# Designing a minibinder for a Halobaculum DUF7522 protein

The target is a DUF7522 family protein, or possibly one domain of it, from an unclassified Halobaculum.

Target sequence: MADPRDELVTTLRDAGGGTLRDVWLFDETGHESLYLREDVAQRVAELDVERYIDNERYGYVTRETWESLHYTDYEFTIRGFDEFLLYRTFLGADEARVGLMASFDTDADVDFPTVTRTLAETADGTGIGVVAE

Starting binder: HEAVEKLHEMLVTGNLPFRDVLSLLKQFVKDEFGIKLPKKAMYLLMGGALDFHQRYPNATSEQLEELLSKVVKMILSGDRSFEGVLDIIENFF

This is the structural model for those sequences.
Amino acid sequence: MADPRDELVTTLRDAGGGTLRDVWLFDETGHESLYLREDVAQRVAELDVERYIDNERYGYVTRETWESLHYTDYEFTIRGFDEFLLYRTFLGADEARVGLMASFDTDADVDFPTVTRTLAETADGTGIGVVAE
Amino acid sequence: HEAVEKLHEMLVTGNLPFRDVLSLLKQFVKDEFGIKLPKKAMYLLMGGALDFHQRYPNATSEQLEELLSKVVKMILSGDRSFEGVLDIIENFF
């Protein structure tokens, strides 16, 4: 069977095409790169990626507080920066939940609601987690 | 205590590595209440600490500790809502 992590990347590539820059999985303490576009890979080699991913870990907190206040389910977050768009969602069950972070060029035209539902379906029942650090 | 003093310093400086903030809050809960809270409860406590600091940036480390204690007590009483956390913050002074 296809590796579910490869299917996550394929979903994001199908949605964003060449505008997809990178894809990461993270949990409370670790992270794993699933895809790096060539130009992004060169920049990332010189950076402390942990610091950049750590900001998105606070999504564990904000997801919880928003769901509590509004009696609704979190789906995804988009952040706009002058050089890229940042997408974040969470996959899996509460006890094994992982974050997925991806970025796209600013001119990307991605159907984020549809992408999010497809990613959730891909992850369902697979036990996707961060591979050891 | 020392965990809350460190957390307060991190809030004041704005340097908030997630792992470190979570670890300090777990240490506080263990030291003061002798327990471990579930992940979702810890996230509510983290959310409370951040909101309290944003709303009252001049609050002292002792006031932060009082807030955290109130939220833990609320959680242990069976109220795990963020509405309850916000009530504690809004009525703190």

All structures and binding effects here are model predictions, and experiments might show otherwise.

## Round 1: proline 17 to serine, phenylalanine 18 to tryptophan

Does a larger ring on binder helix 2 help?

Prediction: The variant ranks worse and cannot be placed reliably. Phe18 lies against target Glu28, Arg57, Tyr58 and Tyr60, where tryptophan may be too bulky, though losing the rigid loop proline could also matter.

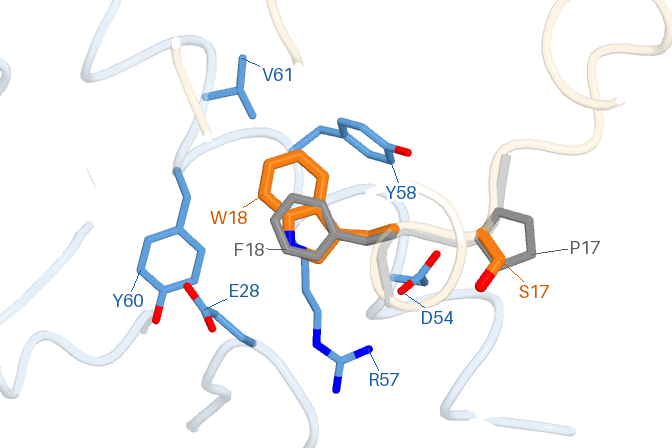
Trp18 and Ser17 overlaid on the earlier pose near target Arg57, Tyr58 and Tyr60, with old side chains gray, new ones orange and target residues blue. The close-ups each come from a single predicted structure, whose polar contacts are dashed; the text counts only contacts that most of the models share.

## Round 2: leucine 24 to serine

What does a small polar residue do in helix 2?

Prediction: It ranks better and is kept. Neither residue touches the target steadily, so contacts do not explain the gain.

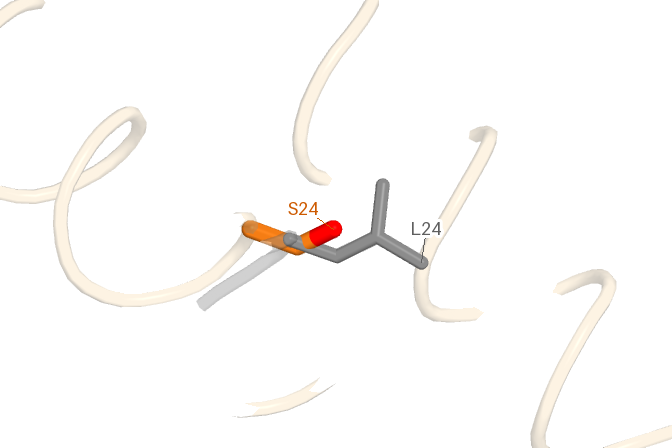
Leucine 24 to serine, with no target residue close enough to draw.

## Round 3: phenylalanine 18 to methionine, tyrosine 43 to leucine

Can nonaromatic chains replace these rings?

Prediction: The design ranks far worse, with no dependable placement. Both rings contact target Glu28 and Tyr60, and Tyr43, on helix 3, hydrogen-bonds to Glu28. The replacements lack flat faces and that hydroxyl, and either loss could be responsible.

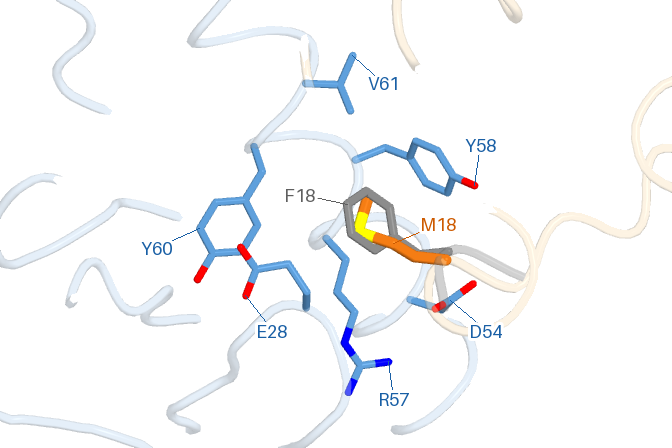
Phenylalanine 18 to methionine near target Glu28, Arg57, Tyr58 and Tyr60.

## Round 4: arginine 80 to lysine, phenylalanine 82 to tyrosine

How do conservative changes around the start of helix 5 fare?

Prediction: This pair ranks better and carries forward. Tyr82 preserves the packing on target Thr65 and Leu69 and the backbone hydrogen bond to Ser68, which position 80 still only grazes. No new contact accounts for the improvement.

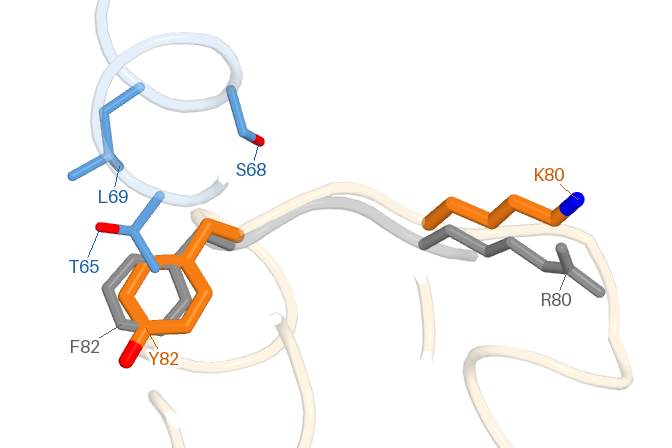
Phenylalanine 82 to tyrosine and arginine 80 to lysine beside target Thr65, Ser68 and Leu69.

## Round 5: leucine 16 to phenylalanine, leucine 50 to valine

What follows from enlarging one leucine and shortening another?

Prediction: The result ranks far worse. Loop residue Phe16 keeps the backbone hydrogen bond to target Tyr58 and adds packing, but Val50, on helix 3, no longer reaches that ring. Binder Arg19 pairs with target Glu50 while nearing the like-charged Arg57, suggesting a shifted fit.

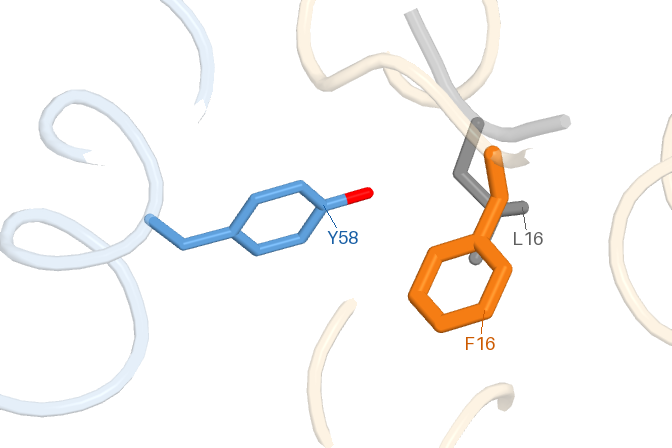
Leucine 16 to phenylalanine beside target Tyr58.

## Round 6: lysine 39 to aspartate, lysine 40 to proline

How does helix 3 respond to these substitutions?

Prediction: It leaves the design ranking far worse. Lys39 contacts target Glu28 and Glu95, whereas Asp39 puts negative charge beside Glu28, probably repelling it. Pro40 loses the salt bridge to target Asp94 and may distort the helix.

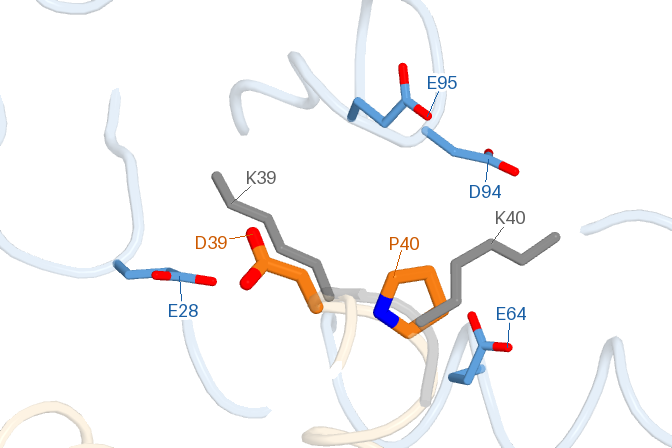
Lysine 39 to aspartate and lysine 40 to proline near target Glu28, Asp94 and Glu95.

## Round 7: proline 17 to glutamate, leucine 50 to proline

What if one proline leaves a loop and another enters helix 3?

Prediction: The variant ranks far worse, and its position is uncertain. Pro50 may disrupt the helix and the packing Leu50 provides on target Tyr58, while Glu17 could bring an acid near target Asp54.

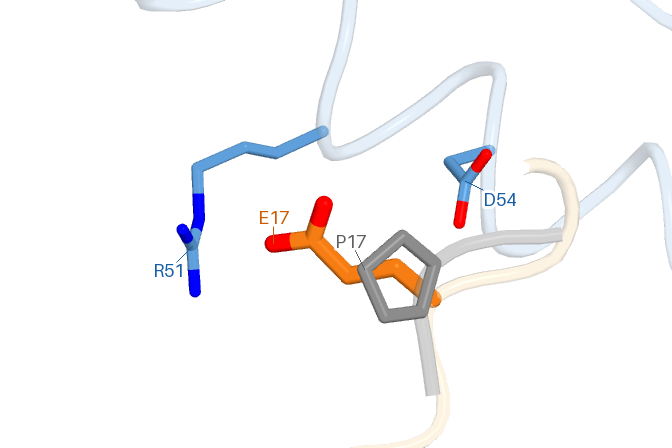
Proline 17 to glutamate near target Arg51 and Asp54.

## Round 8: arginine 19 to histidine, tyrosine 82 to methionine

Are these long and aromatic side chains replaceable?

Prediction: Together the changes rank far worse. His19 still touches target Thr29 but loses arginine's hydrogen bond to its backbone, perhaps for lack of reach. Met82 retains tyrosine's contacts, although nearby binder Leu86 loses its packing on target Leu69.

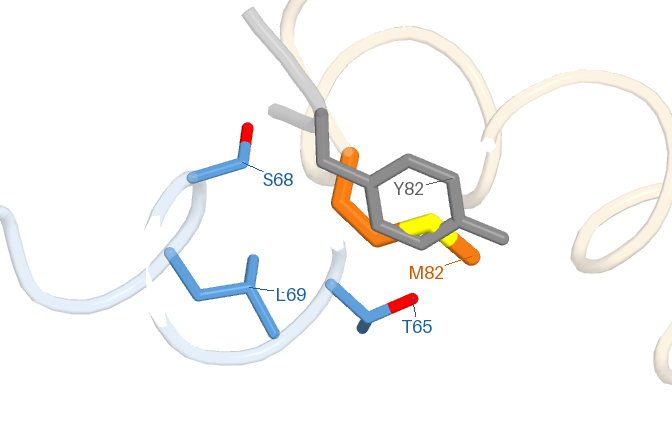
Tyrosine 82 to methionine beside target Thr65, Ser68 and Leu69.

## Round 9: phenylalanine 18 to isoleucine, glycine 47 to alanine

What do a branched chain and an added methyl group do?

Prediction: The design ranks far worse and has no trustworthy pose. Isoleucine may fill the Phe18 site poorly, and alanine could crowd target Val61, which Gly47 on helix 3 just brushes.

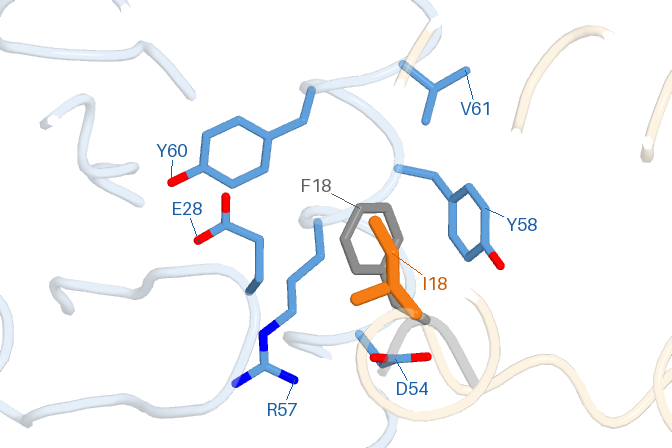
Phenylalanine 18 to isoleucine near target Arg57, Tyr58, Tyr60 and Val61.

## Round 10: histidine 1 to serine, glutamate 83 to lysine

How does a charge reversal on helix 5 fare, alongside a new first residue?

Prediction: It ranks better, and both changes stay. Glu83 rests against target Leu69, while Lys83 only skims Ser68 and Leu69. Position 1 makes no lasting contact. Positive charge may suit this acidic target, but no new salt bridge appears.

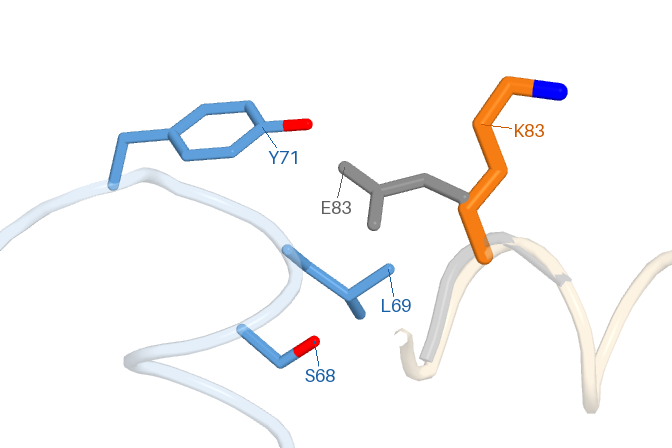
Glutamate 83 to lysine near target Ser68, Leu69 and Tyr71.

## Round 11: isoleucine 75 to phenylalanine, serine 81 to alanine

Do changes in helix 4 and the following loop matter?

Prediction: The pair ranks better and joins the best design so far. Position 75 remains off the interface, and position 81 still hardly meets target Ser68. Binder Lys39 gains a salt bridge to target Glu28, so the benefit may be indirect.

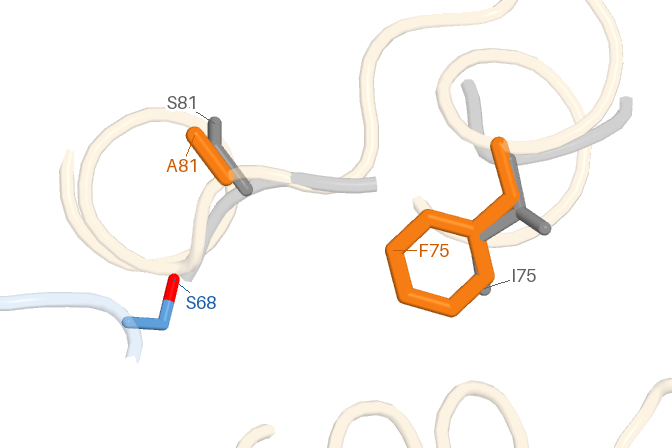
Serine 81 to alanine and isoleucine 75 to phenylalanine, with target Ser68.

## Round 12: lysine 39 to histidine, lysine 40 to alanine

What happens with mostly neutral replacements for these lysines?

Prediction: The variant ranks about the same and is not adopted. The salt bridges to target Glu28 and Asp94 disappear, but His39 hydrogen-bonds to Glu28 and Arg97, possibly compensating. This suggests that round 6 suffers from the acid or the proline more than from missing lysines.

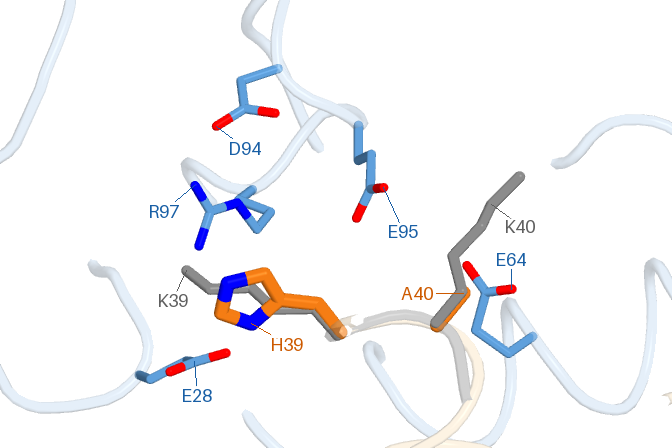
Lysine 39 to histidine and lysine 40 to alanine near target Glu28, Asp94 and Arg97.

## Round 13: lysine 26 to serine, tyrosine 43 to lysine

Can a charged chain stand in for Tyr43?

Prediction: This version ranks worse. Lys43 keeps the packing on target Glu28, Tyr60, Val61 and Glu64 and forms a salt bridge to Glu28, but binder Lys39 loses its own. Ser26, on helix 2, gives up a faint Glu28 contact. A ring may fill site 43 better.

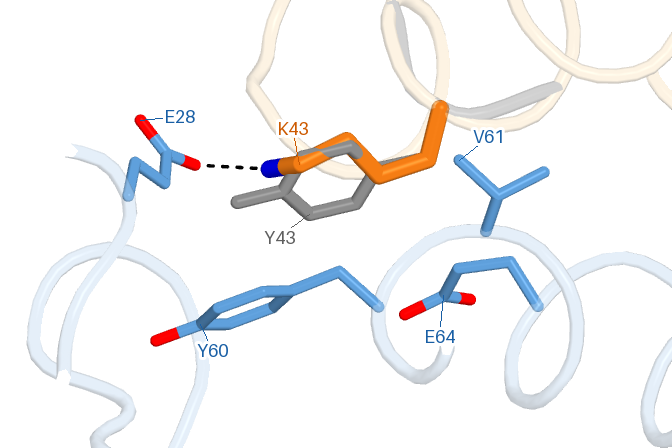
Tyrosine 43 to lysine among target Glu28, Tyr60, Val61 and Glu64.

## Round 14: proline 17 to valine, lysine 83 to methionine

What do hydrophobic residues do at the interface edges?

Prediction: The ranking is essentially unchanged, so neither is kept. Val17, like proline, only brushes target Asp54 and Tyr58. Met83 packs more closely on target Leu69 than lysine does, without a net gain.

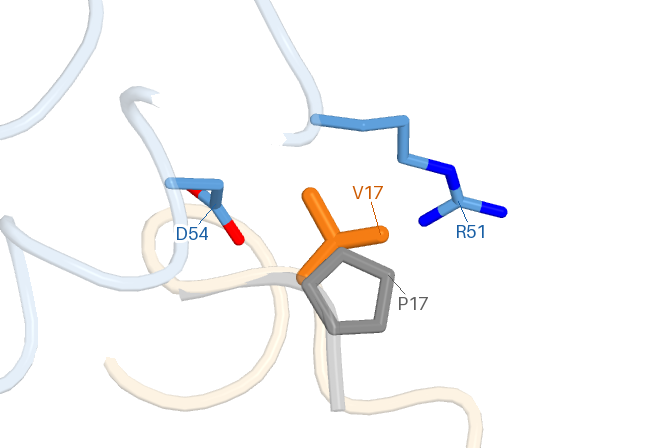
Proline 17 to valine near target Arg51 and Asp54.

## Round 15: leucine 16 to phenylalanine, phenylalanine 18 to glycine

Can the ring move two positions earlier?

Prediction: The design ranks far worse, and the complex becomes uncertain. Glycine probably leaves the Phe18 site empty and weakens helix 2. Phe16 also appears in round 5 and may share responsibility.

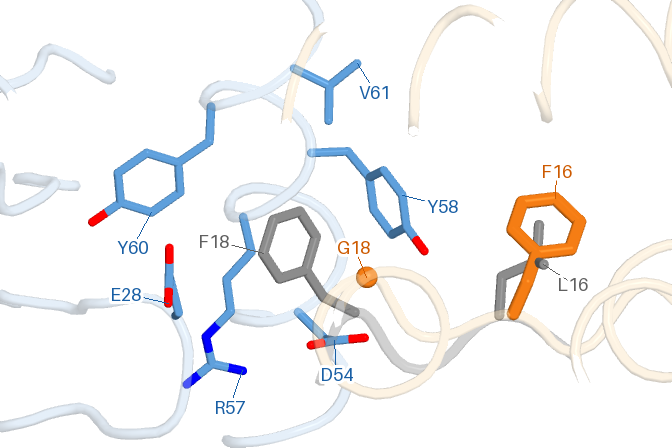
Gly18 and Phe16 overlaid on the earlier pose near target Arg57, Tyr58 and Tyr60.

## Round 16: alanine 81 to glycine

Does this loop methyl group matter?

Prediction: The design ranks about the same, and alanine stays. Both residues make only marginal contact with target Ser68, so there seems little to lose.

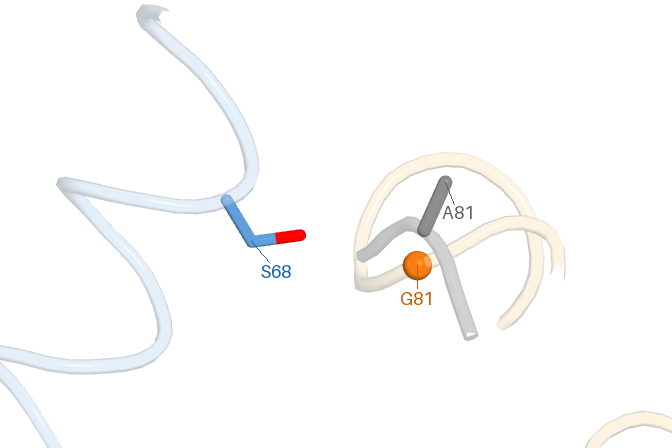
Alanine 81 to glycine near target Ser68.

## Round 17: phenylalanine 18 to leucine, arginine 19 to leucine

How do two leucines fare at the start of helix 2?

Prediction: They rank far worse. Leu18 still meets target Glu28, Arg57 and Tyr58 but misses Tyr60 and Val61, which Phe18 reaches. Leu19 touches target Thr29 but cannot supply arginine's hydrogen bond. Both losses plausibly contribute.

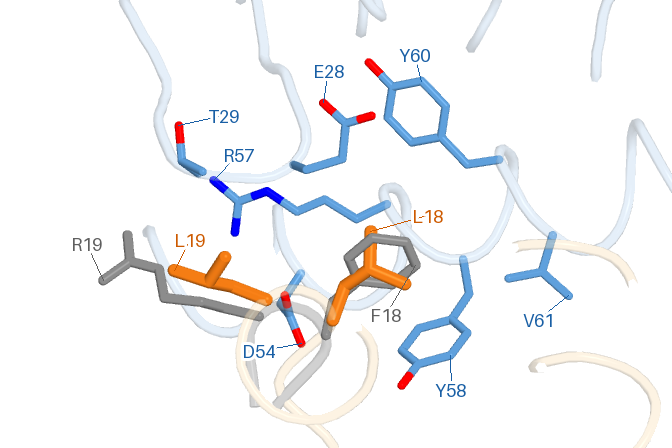
Phenylalanine 18 and arginine 19 to leucine near target Thr29, Tyr58, Tyr60 and Val61.

## The overall best design

The round 11 design ranks far better than the start and has a confidently predicted interface. It carries Ser1, Ser24, Phe75, Lys80, Ala81, Tyr82 and Lys83.

Final binder: SEAVEKLHEMLVTGNLPFRDVLSSLKQFVKDEFGIKLPKKAMYLLMGGALDFHQRYPNATSEQLEELLSKVVKMFLSGDKAYKGVLDIIENFF

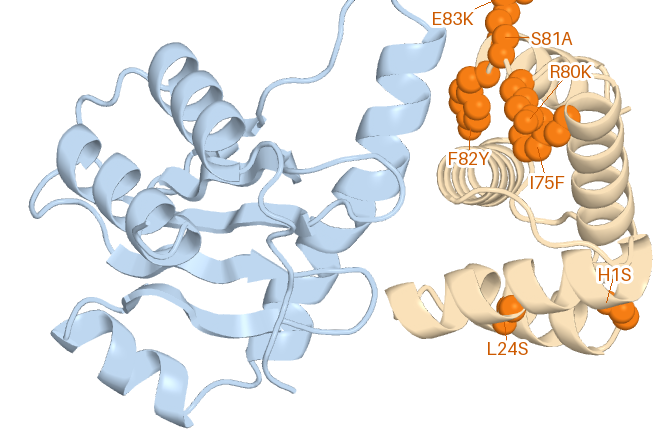
The final complex, with the target pale blue, the binder pale orange and changed side chains as orange spheres.

## What this target wants

The predictions favor binder Phe18 and Tyr43 against target Glu28, Tyr60 and Val61, with Leu50 and Met46 covering target Tyr58. They also favor Arg19 hydrogen-bonding to the backbone of target Thr29, and Tyr82 and Leu86 against target Leu69. Facing the acidic Glu28, Asp94 and Glu95, binder positions 39 and 40 suit lysines, though histidine with alanine does about as well.

They disfavor replacing Phe18, shortening Leu50, placing an acid at 39 or putting proline in helix 3. Most changes come in pairs, so these individual preferences are inferences. The gains come from conservative or peripheral changes that leave the central contacts intact.